# Editing a nanobody against a Pleosporaceae TUDOR domain protein

The target is the hypervirulence associated protein TUDOR domain-containing protein from Pleosporaceae, possibly just one domain of it.

Target sequence: MARPKTPVNAKAQSKYAKGDRVWVFYDVEWELGTVNGPGGSSESSGRYEVARDADKPNPLVFDTSNIRKK

Starting nanobody, numbered sequentially along the chain: EVQLQESGGGLVQAGGSLRLSCAASGRTFSIYFMGWFRQAPGKEREFVAEINWISGTTYYADSVKGRFTISRDNAKNTVYLQMNSLKPEDTAVYYCAALDDKPGSRMYWGQGTQVTVSS

Folding the sequences together gives this model.
């Protein structure tokens, strides 16, 4: 099944900062969230911990292929 | 659930060495990475080092390359951080972390261990 199109004006980036408002692809859709910080080696892994608006107490780790700048 | 138990923190003089350990227990068969982060007072938590649990490949923050070495003992489900040539700017609470092998997974964290490097 094809991945849903990225949200309007969302931009792919290789680096993110704490507090960045982002879309993350989780399960079947893009969801809004806020970057908490790195989820590992940023240059080698490209992983970030993101607190999704729908589930703020349970942040998850995403790689940059699944993150877009809002 | 994965539980992480850390040890090895303490007070050391600049130029000295410390070795941190972190033992994982519980549902450890799905761990993808284990590693170390640190947080100094008033600063954001930063990545220090990680090891891919399957391949053994290691990654380091630029600030610690050549001084810190991450390693693992698969039989003990334990990761180590050998910290050499310690500097006062290495002072922080060091957190062990583990990541499950599925996208959008929870990061598991230890309680943290204080490392203090005096000048």
């Amino acid at each position: 099944m094809a991945r849903p199109k990225t949200p309007v004006n969302a931009k792919a980036q290789s680096k993110y900062a704490k507090g960045d408002r982002v879309w993350v692809f989780y399960d079947v859709e893009w969801e809004l969230g806020t970057v908490n910080g790195p989820g590992g080696s940023s240059e080698s892994s490209g992983r970030y911990e993101v607190a999704r608006d729908a589930d703020k107490p349970n942040p998850l780790v995403f790689d940059t292929s699944n993150i877009r700048k809002k | 659930e994965v539980q992480l138990q850390e040890s090895g923190g303490g007070l050391v003089q600049a130029g000295g060495s410390l070795r941190l350990s972190c033992a994982a227990s519980g549902r450890t068969f799905s761990i993808y990475f284990m590693g170390w982060f640190r947080q100094a007072p008033g600063k954001e938590r930063e990545f220090v080092a990680e090891i891919n649990w399957i391949s053994g490949t290691t990654y380091y923050a630029d600030s610690v390359k050549g001084r810190f070495t991450i390693s693992r003992d698969n039989a003990k489900n334990t990761v180590y951080l050998q910290m050499n040539s310690l500097k006062p700017e290495d002072t922080a609470v060091y957190y062990c972390a583990a990541l499950d092998d599925k996208p959008g997974s929870r990061m598991y964290w230890g309680q943290g261990t204080q490392v203090t490097v005096s000048s």

Every structure and binding outcome here is computed rather than measured.

## Round 1: Y59L+R106T

The nanobody trades aromatic Y59 in CDR2 for leucine, and positively charged R106 in CDR3 for threonine. The starting design has no reliable placement on the target, so neither old residue has known partners.

Predicted binding is weaker. The variant cannot be placed reliably either, leaving no contacts to explain the drop.

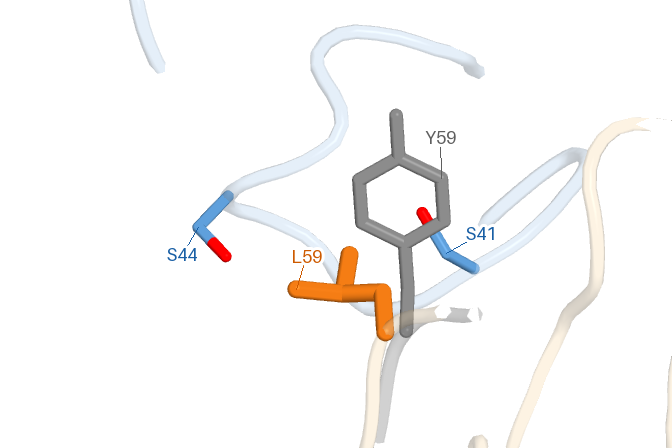
Y59L with target S41 and S44; in close-ups, the old side chain is gray, the new one orange and target residues blue. Each close-up shows one of several predicted models, with close polar atoms joined by dashes; the text goes by what most predictions agree on, which may be fewer bonds.

## Round 2: F33Y+S105A

One edit adds a hydroxyl to the F33 ring in CDR1, and the other removes one from S105 in CDR3.

The calculation shows no real preference, and the pose stays uncertain. Both edits roughly preserve side-chain shape, which may be why little changes. Neither is kept.

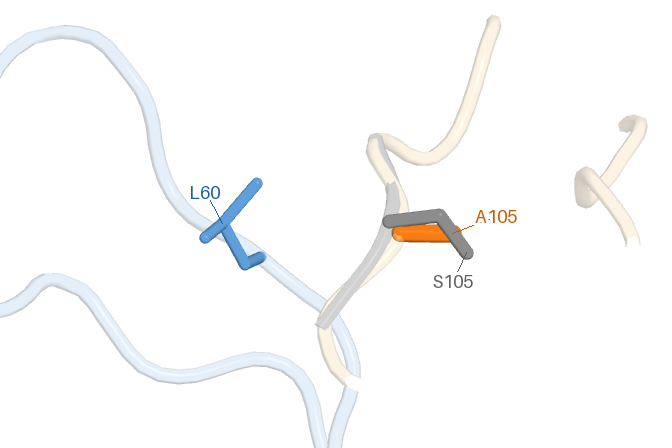
S105A, shown with target L60.

## Round 3: G104Y+S105V+M107A

In CDR3, flexible G104 gains an aromatic ring, S105 becomes branched and hydrophobic, and M107 shrinks to alanine.

This variant is expected to be a weaker binder than the start. With three edits and no dependable pose, the cost cannot be assigned to any one.

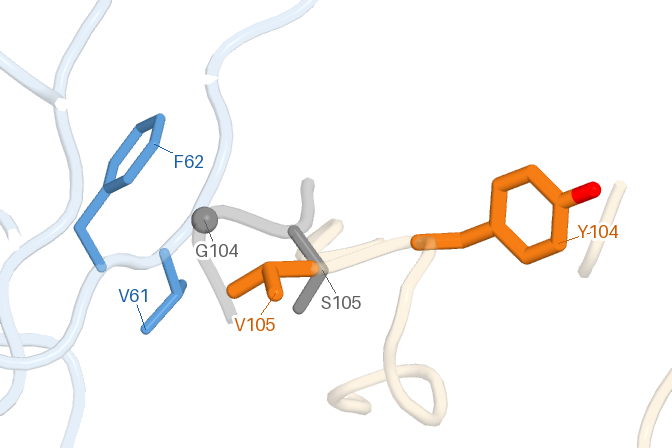
G104Y and S105V with target V61 and F62, the old binder laid onto the new pose.

## Round 4: G104V+M107Y

The same CDR3 glycine becomes valine, while the flexible M107 side chain gives way to a tyrosine ring.

The pair is disfavored by the calculation. The added bulk might restrict the loop unhelpfully, but there is no trustworthy complex to check that against.

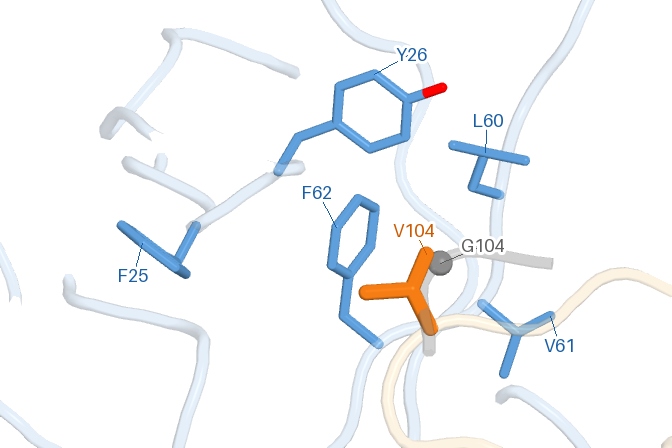
G104V beside target F25, Y26, L60, V61 and F62.

## Round 5: F33E

A single edit replaces the hydrophobic CDR1 ring with a negative charge.

Predicted binding weakens, and this time the edit is isolated. The pose remains unresolved, so either losing the ring or introducing the charge could be responsible.

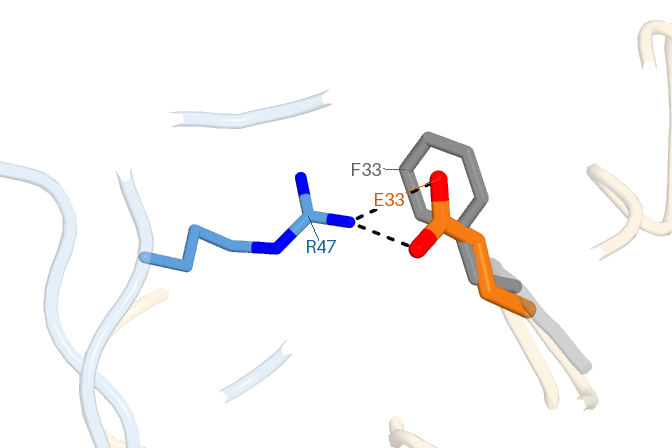
F33E next to target R47.

## Round 6: Y59L+R106F

Leucine at CDR2 position 59 returns, now paired with an aromatic ring in place of the CDR3 arginine.

The result is again a weaker predicted binder with no settled pose. Rounds 1 and 6 share both Y59L and the loss of R106, so they cannot separate the two.

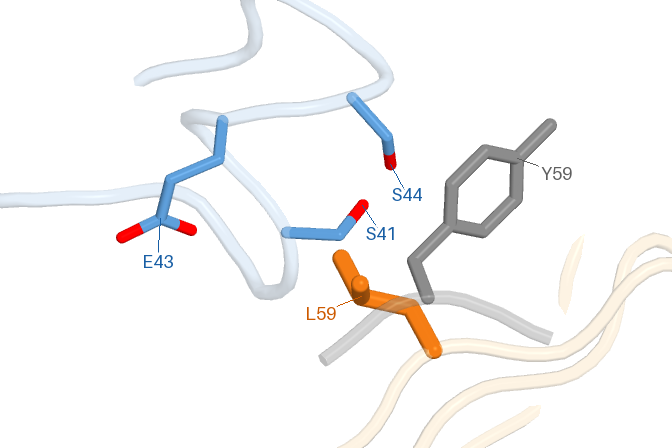
Y59L with target S41, E43 and S44.

## Round 7: E50N

E50 in CDR2 becomes asparagine, which is still polar but shorter and uncharged.

The calculation disfavors it. No contacts can be read with confidence, but this lone edit suggests that glutamate's charge or reach is useful.

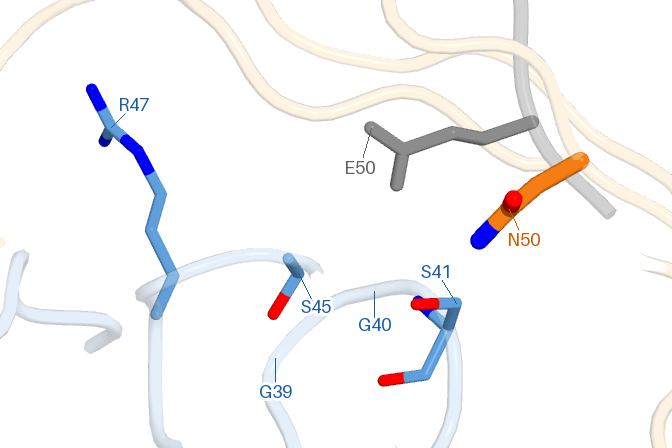
E50N among target G39, G40, S41, S45 and R47.

## Round 8: F33Y+M107L

The CDR1 tyrosine is tried again, together with a leucine of similar size to the CDR3 methionine it replaces.

Predicted binding is essentially unchanged, and placement is still doubtful. Keeping position 33 aromatic and position 107 aliphatic appears tolerable, but the start remains the best design so far.

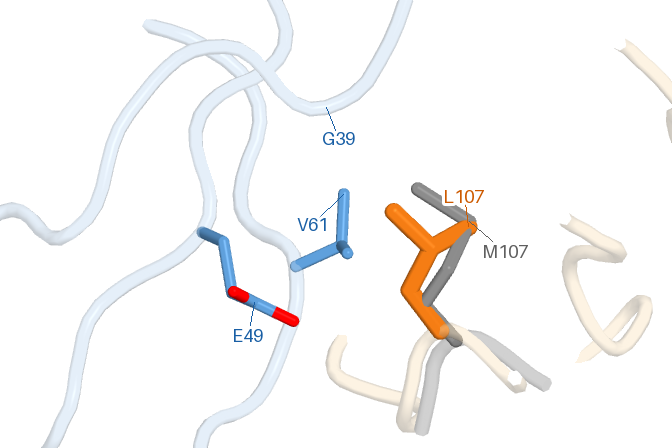
M107L with target G39, E49 and V61.

## Round 9: E50M+R106E

CDR2 loses its E50 charge to a hydrophobic methionine, and the charge at CDR3 position 106 flips from positive to negative.

A weaker binder is expected, again without a credible pose. That fits round 7 in suggesting a role for E50, although the charge reversal could also contribute.

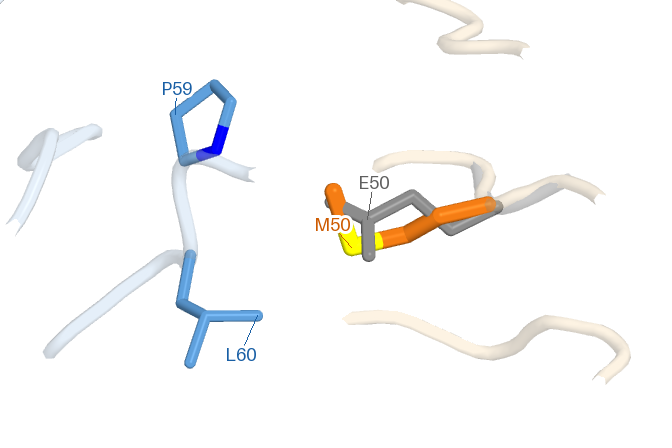
E50M with target P59 and L60, the old binder laid onto the new pose.

## Round 10: I54S+R106K+M107I

I54 in CDR2 becomes small and polar. In CDR3, position 106 stays positive and position 107 stays hydrophobic.

The calculation puts this about level with the start, and it is not kept. Its pose is also uncertain, but the result hints that lysine can stand in for R106.

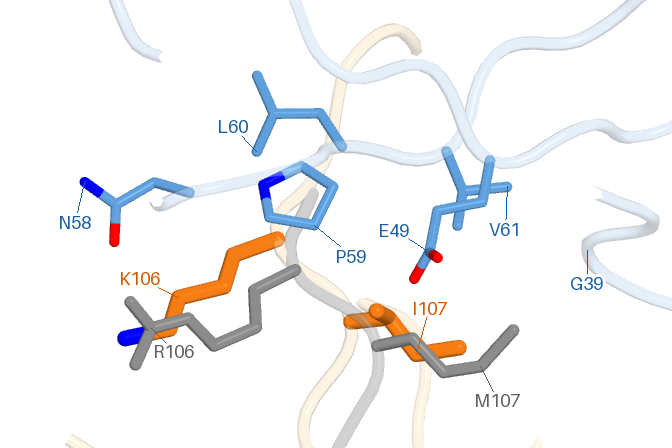
M107I and R106K with target G39, E49, N58, P59, L60 and V61.

## Round 11: L99A+S105D

Within CDR3, L99 loses most of its hydrophobic side chain and S105 becomes acidic.

Binding is predicted to be weaker. Lost hydrophobic surface or a poorly placed charge might explain it, but the unreliable pose cannot distinguish them.

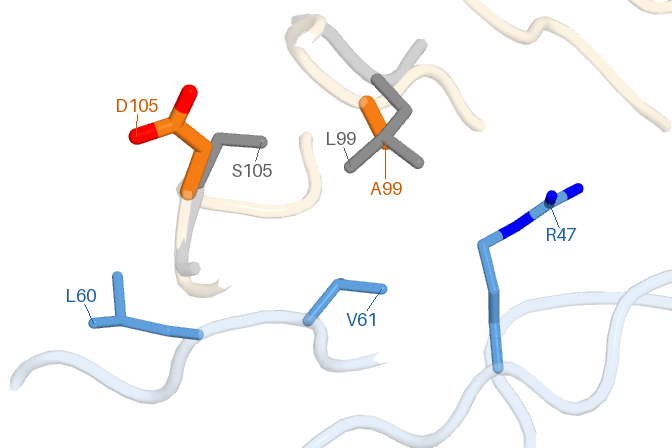
S105D and L99A with target R47, L60 and V61.

## Round 12: D101N+G104P

CDR3 loses a negative charge at D101, and its flexible G104 becomes a rigid proline. Neither old residue has an established contact.

Predicted binding is stronger, and this becomes the best design so far. There is now an interpretable pose: P104 rests against target Y26 and L60, while N101 makes no consistent target contact.

Proline offers a nonpolar ring to those side chains and may also hold the loop in a suitable shape. N101 could still help through loop conformation or overall charge, so the credit belongs to the pair. Both edits carry forward.

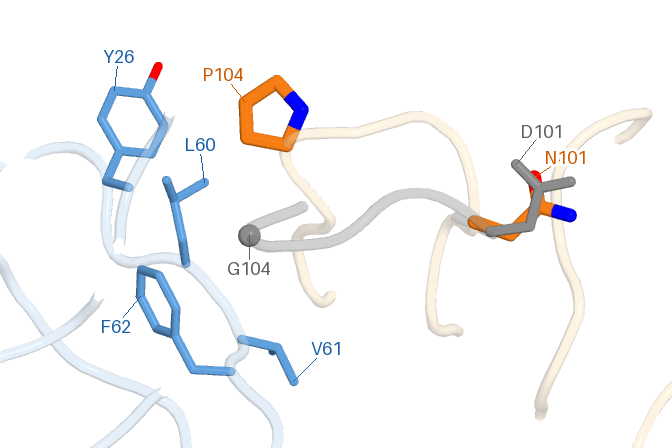
G104P and D101N with target Y26, L60, V61 and F62.

## Round 13: F33A+L99V+R106L

Two hydrophobic binder residues shrink: F33, which lies against target R47, and L99, which contacts target R47 and V61. R106, only grazing target P59, L60 and V61, becomes leucine.

The variant is expected to be a much weaker binder than the round 12 design, and the reliable pose disappears. Arginine offers a flat head and an aliphatic stem for packing, so trimming two neighbors of target R47 plausibly removes important support. R106L may add to the loss.

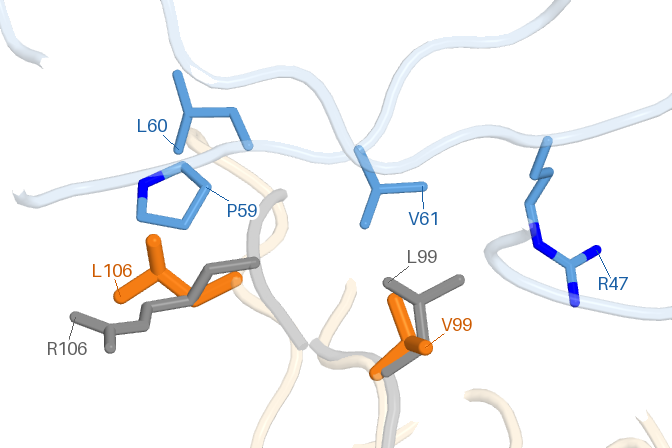
L99V and R106L with target R47, P59, L60 and V61, the variant laid onto the earlier design's pose.

## Round 14: S105A+R106I

Binder S105 forms a backbone-to-backbone hydrogen bond with target V61, and R106 brushes target residues 59 to 61. They become alanine and isoleucine.

Predicted binding falls sharply, and the nanobody can no longer be placed with confidence. The contacts do not readily explain this, since alanine can make the same backbone bond. S105A also appeared in the neutral round 2, which casts some suspicion on R106I, perhaps through lost charge or branching close to the backbone.

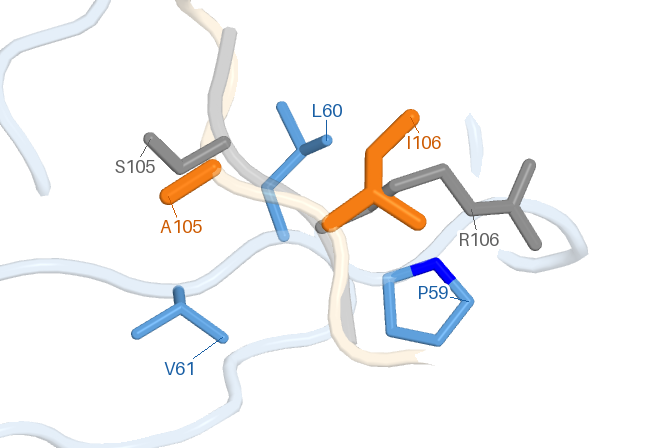
S105A and R106I with target P59, L60 and V61, the variant laid onto the earlier design's pose.

## Round 15: P104Y

The CDR3 proline that sits against target Y26 and L60 becomes tyrosine.

The calculation favors the edit, making this the best design so far. Y104 keeps the Y26 contact, gives up L60 and adds a hydrogen bond to the backbone of target D27. A larger ring with a polar tip probably suits this spot because it can both pack and reach that backbone.

Proline's rigidity is therefore not essential. Tyrosine was also part of the disfavored round 3, but with different neighbors and without D101N.

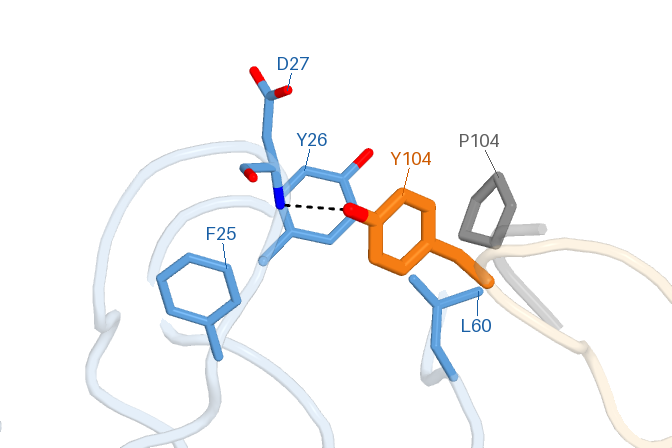
P104Y with target F25, Y26, D27 and L60.

## Round 16: E50R+L99F+Y104T

Binder E50 lies against target G40, hydrogen-bonds to the S41 backbone and forms a salt bridge with R47; its charge is now reversed. L99, against target R47 and V61, grows to phenylalanine. Y104, which engages target Y26 and D27, shrinks to threonine.

This combination is strongly disfavored by the calculation and has no dependable pose. Putting arginine opposite target R47 would replace attraction with repulsion. Crowding at 99 and the missing ring at 104 are also plausible costs.

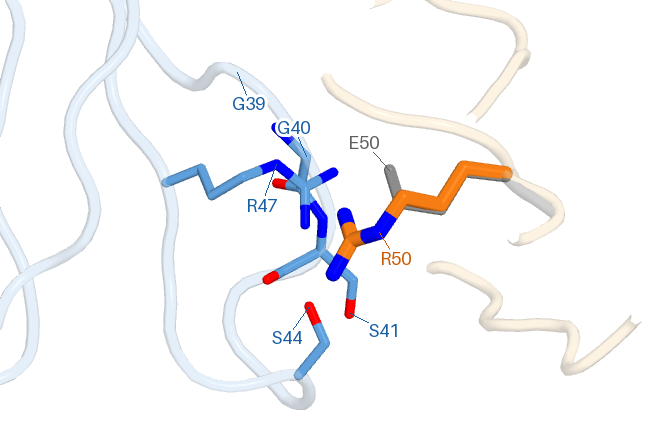
E50R with target G39, G40, S41, S44 and R47, the variant laid onto the earlier design's pose.

## Round 17: F33E+E50S+S105M

F33, the binder's ring against target R47, becomes glutamate. E50, which bonds to target R47 and the S41 backbone, becomes serine. S105, backbone-paired with target V61, becomes methionine.

Predicted binding is far weaker than for the round 15 design, although a pose survives. E33 takes over both the salt bridge and the S41 hydrogen bond, while S50 only skims target S41. M105 keeps the V61 backbone bond, and Y104 gains contact with target L60.

Relocating the acid preserves its polar partners but sacrifices the F33 ring and the G40 contact. The likely lesson, consistent with rounds 5 and 7, is that target R47 is best served by a ring at 33 and an acid at 50 together. Methionine's effect is not isolated.

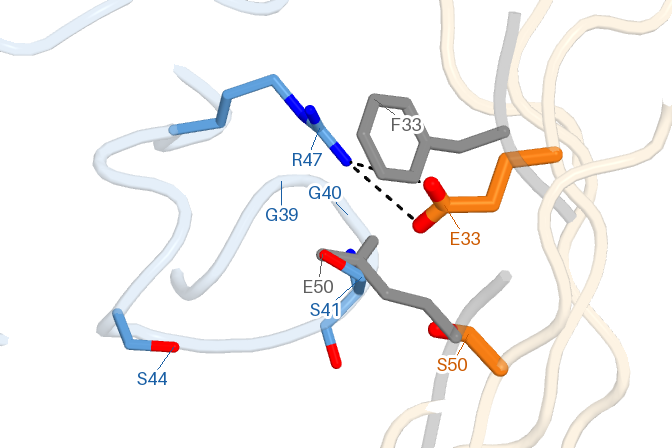
E50S and F33E with target G39, G40, S41, S44 and R47.

## Round 18: I54S+Y59R+Y104P

In CDR2, I54 has no consistent target contact and becomes serine, while Y59, resting on target S41 and S44, becomes arginine. Y104, with its contacts to target Y26 and D27, returns to proline.

This design is expected to be a stronger binder and replaces round 15 as the best design so far. S54 still has no steady partner, and R59 touches only target S41. P104 loses the D27 bond but now packs against target Y26 and F62. Elsewhere, binder P103 meets target F62 and D63, and framework R45 forms a salt bridge with target E49.

The new contacts suggest that the nanobody settles slightly differently. Only I54S+Y59R separates this design from round 12, so that pair accounts for the predicted gain over it. A positive residue might suit the loop carrying target E43, though no R59 salt bridge appears.

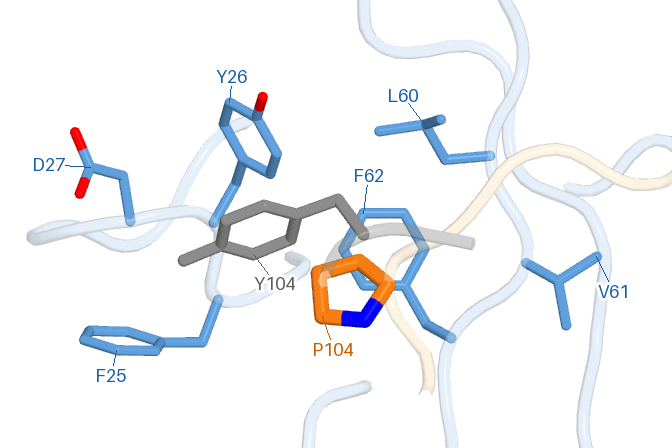
Y104P with target F25, Y26, D27, L60, V61 and F62.

## Round 19: P104N+S105M+R106Y

Three consecutive CDR3 residues change. P104 contacts target Y26 and F62, S105 makes the backbone bond to target V61, and R106 lightly touches target L60.

A much weaker binder is predicted, with no reliable pose. Asparagine is probably a poor substitute for a ring against two aromatic residues. However, S105M and the loss of R106 each feature in other disfavored variants, so the cause remains open.

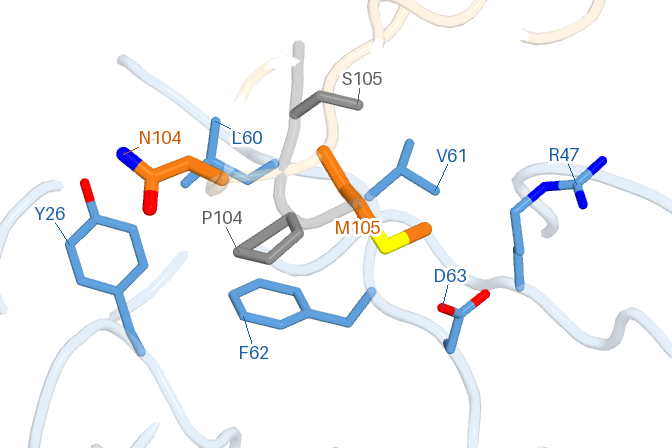
P104N and S105M with target Y26, R47, L60, V61, F62 and D63, the variant laid onto the earlier design's pose.

## What this target wants from a binder

The overall best is the round 18 design, I54S+Y59R+D101N+G104P relative to the start. Its predicted binding is far stronger than the start's, with moderate confidence in the interface.

Final sequence: EVQLQESGGGLVQAGGSLRLSCAASGRTFSIYFMGWFRQAPGKEREFVAEINWSSGTTRYADSVKGRFTISRDNAKNTVYLQMNSLKPEDTAVYYCAALDNKPPSRMYWGQGTQVTVSS

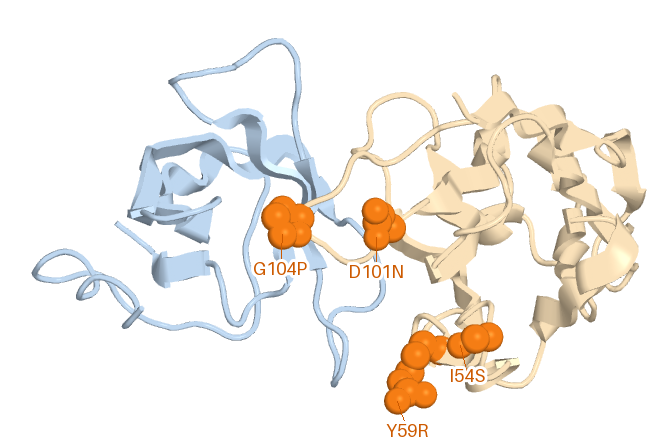
The final complex, with the target pale blue, the binder pale orange and side chains that differ from the start as orange spheres.

Around target R47, the predictions favor an aromatic residue at binder position 33, glutamate at 50 and leucine at 99. E50 also bonds to the target S41 backbone, and L99 also contacts target V61.

Along target V61 to D63 and nearby Y26, they favor CDR3 packing from P103, a proline or tyrosine ring at 104 and an aliphatic residue at 107, where methionine touches target G39 and V61. Position 105 contributes through its backbone, with serine retained. A positive residue at 106 looks safest despite its slight contact, though it is never tested alone.

R59 contacts target S41 and is favored together with S54. The unedited framework completes the modelled interface: F37 and F47 cover target P38 through S41, E44 lies against target K18, and R45 and K65 form salt bridges with target E49 and E43, respectively.

The clearest edits to avoid are F33E and E50N, each disfavored alone. On the less direct evidence of combined edits, the predictions also argue against resizing L99, putting threonine or asparagine at 104, or removing the positive charge at 106.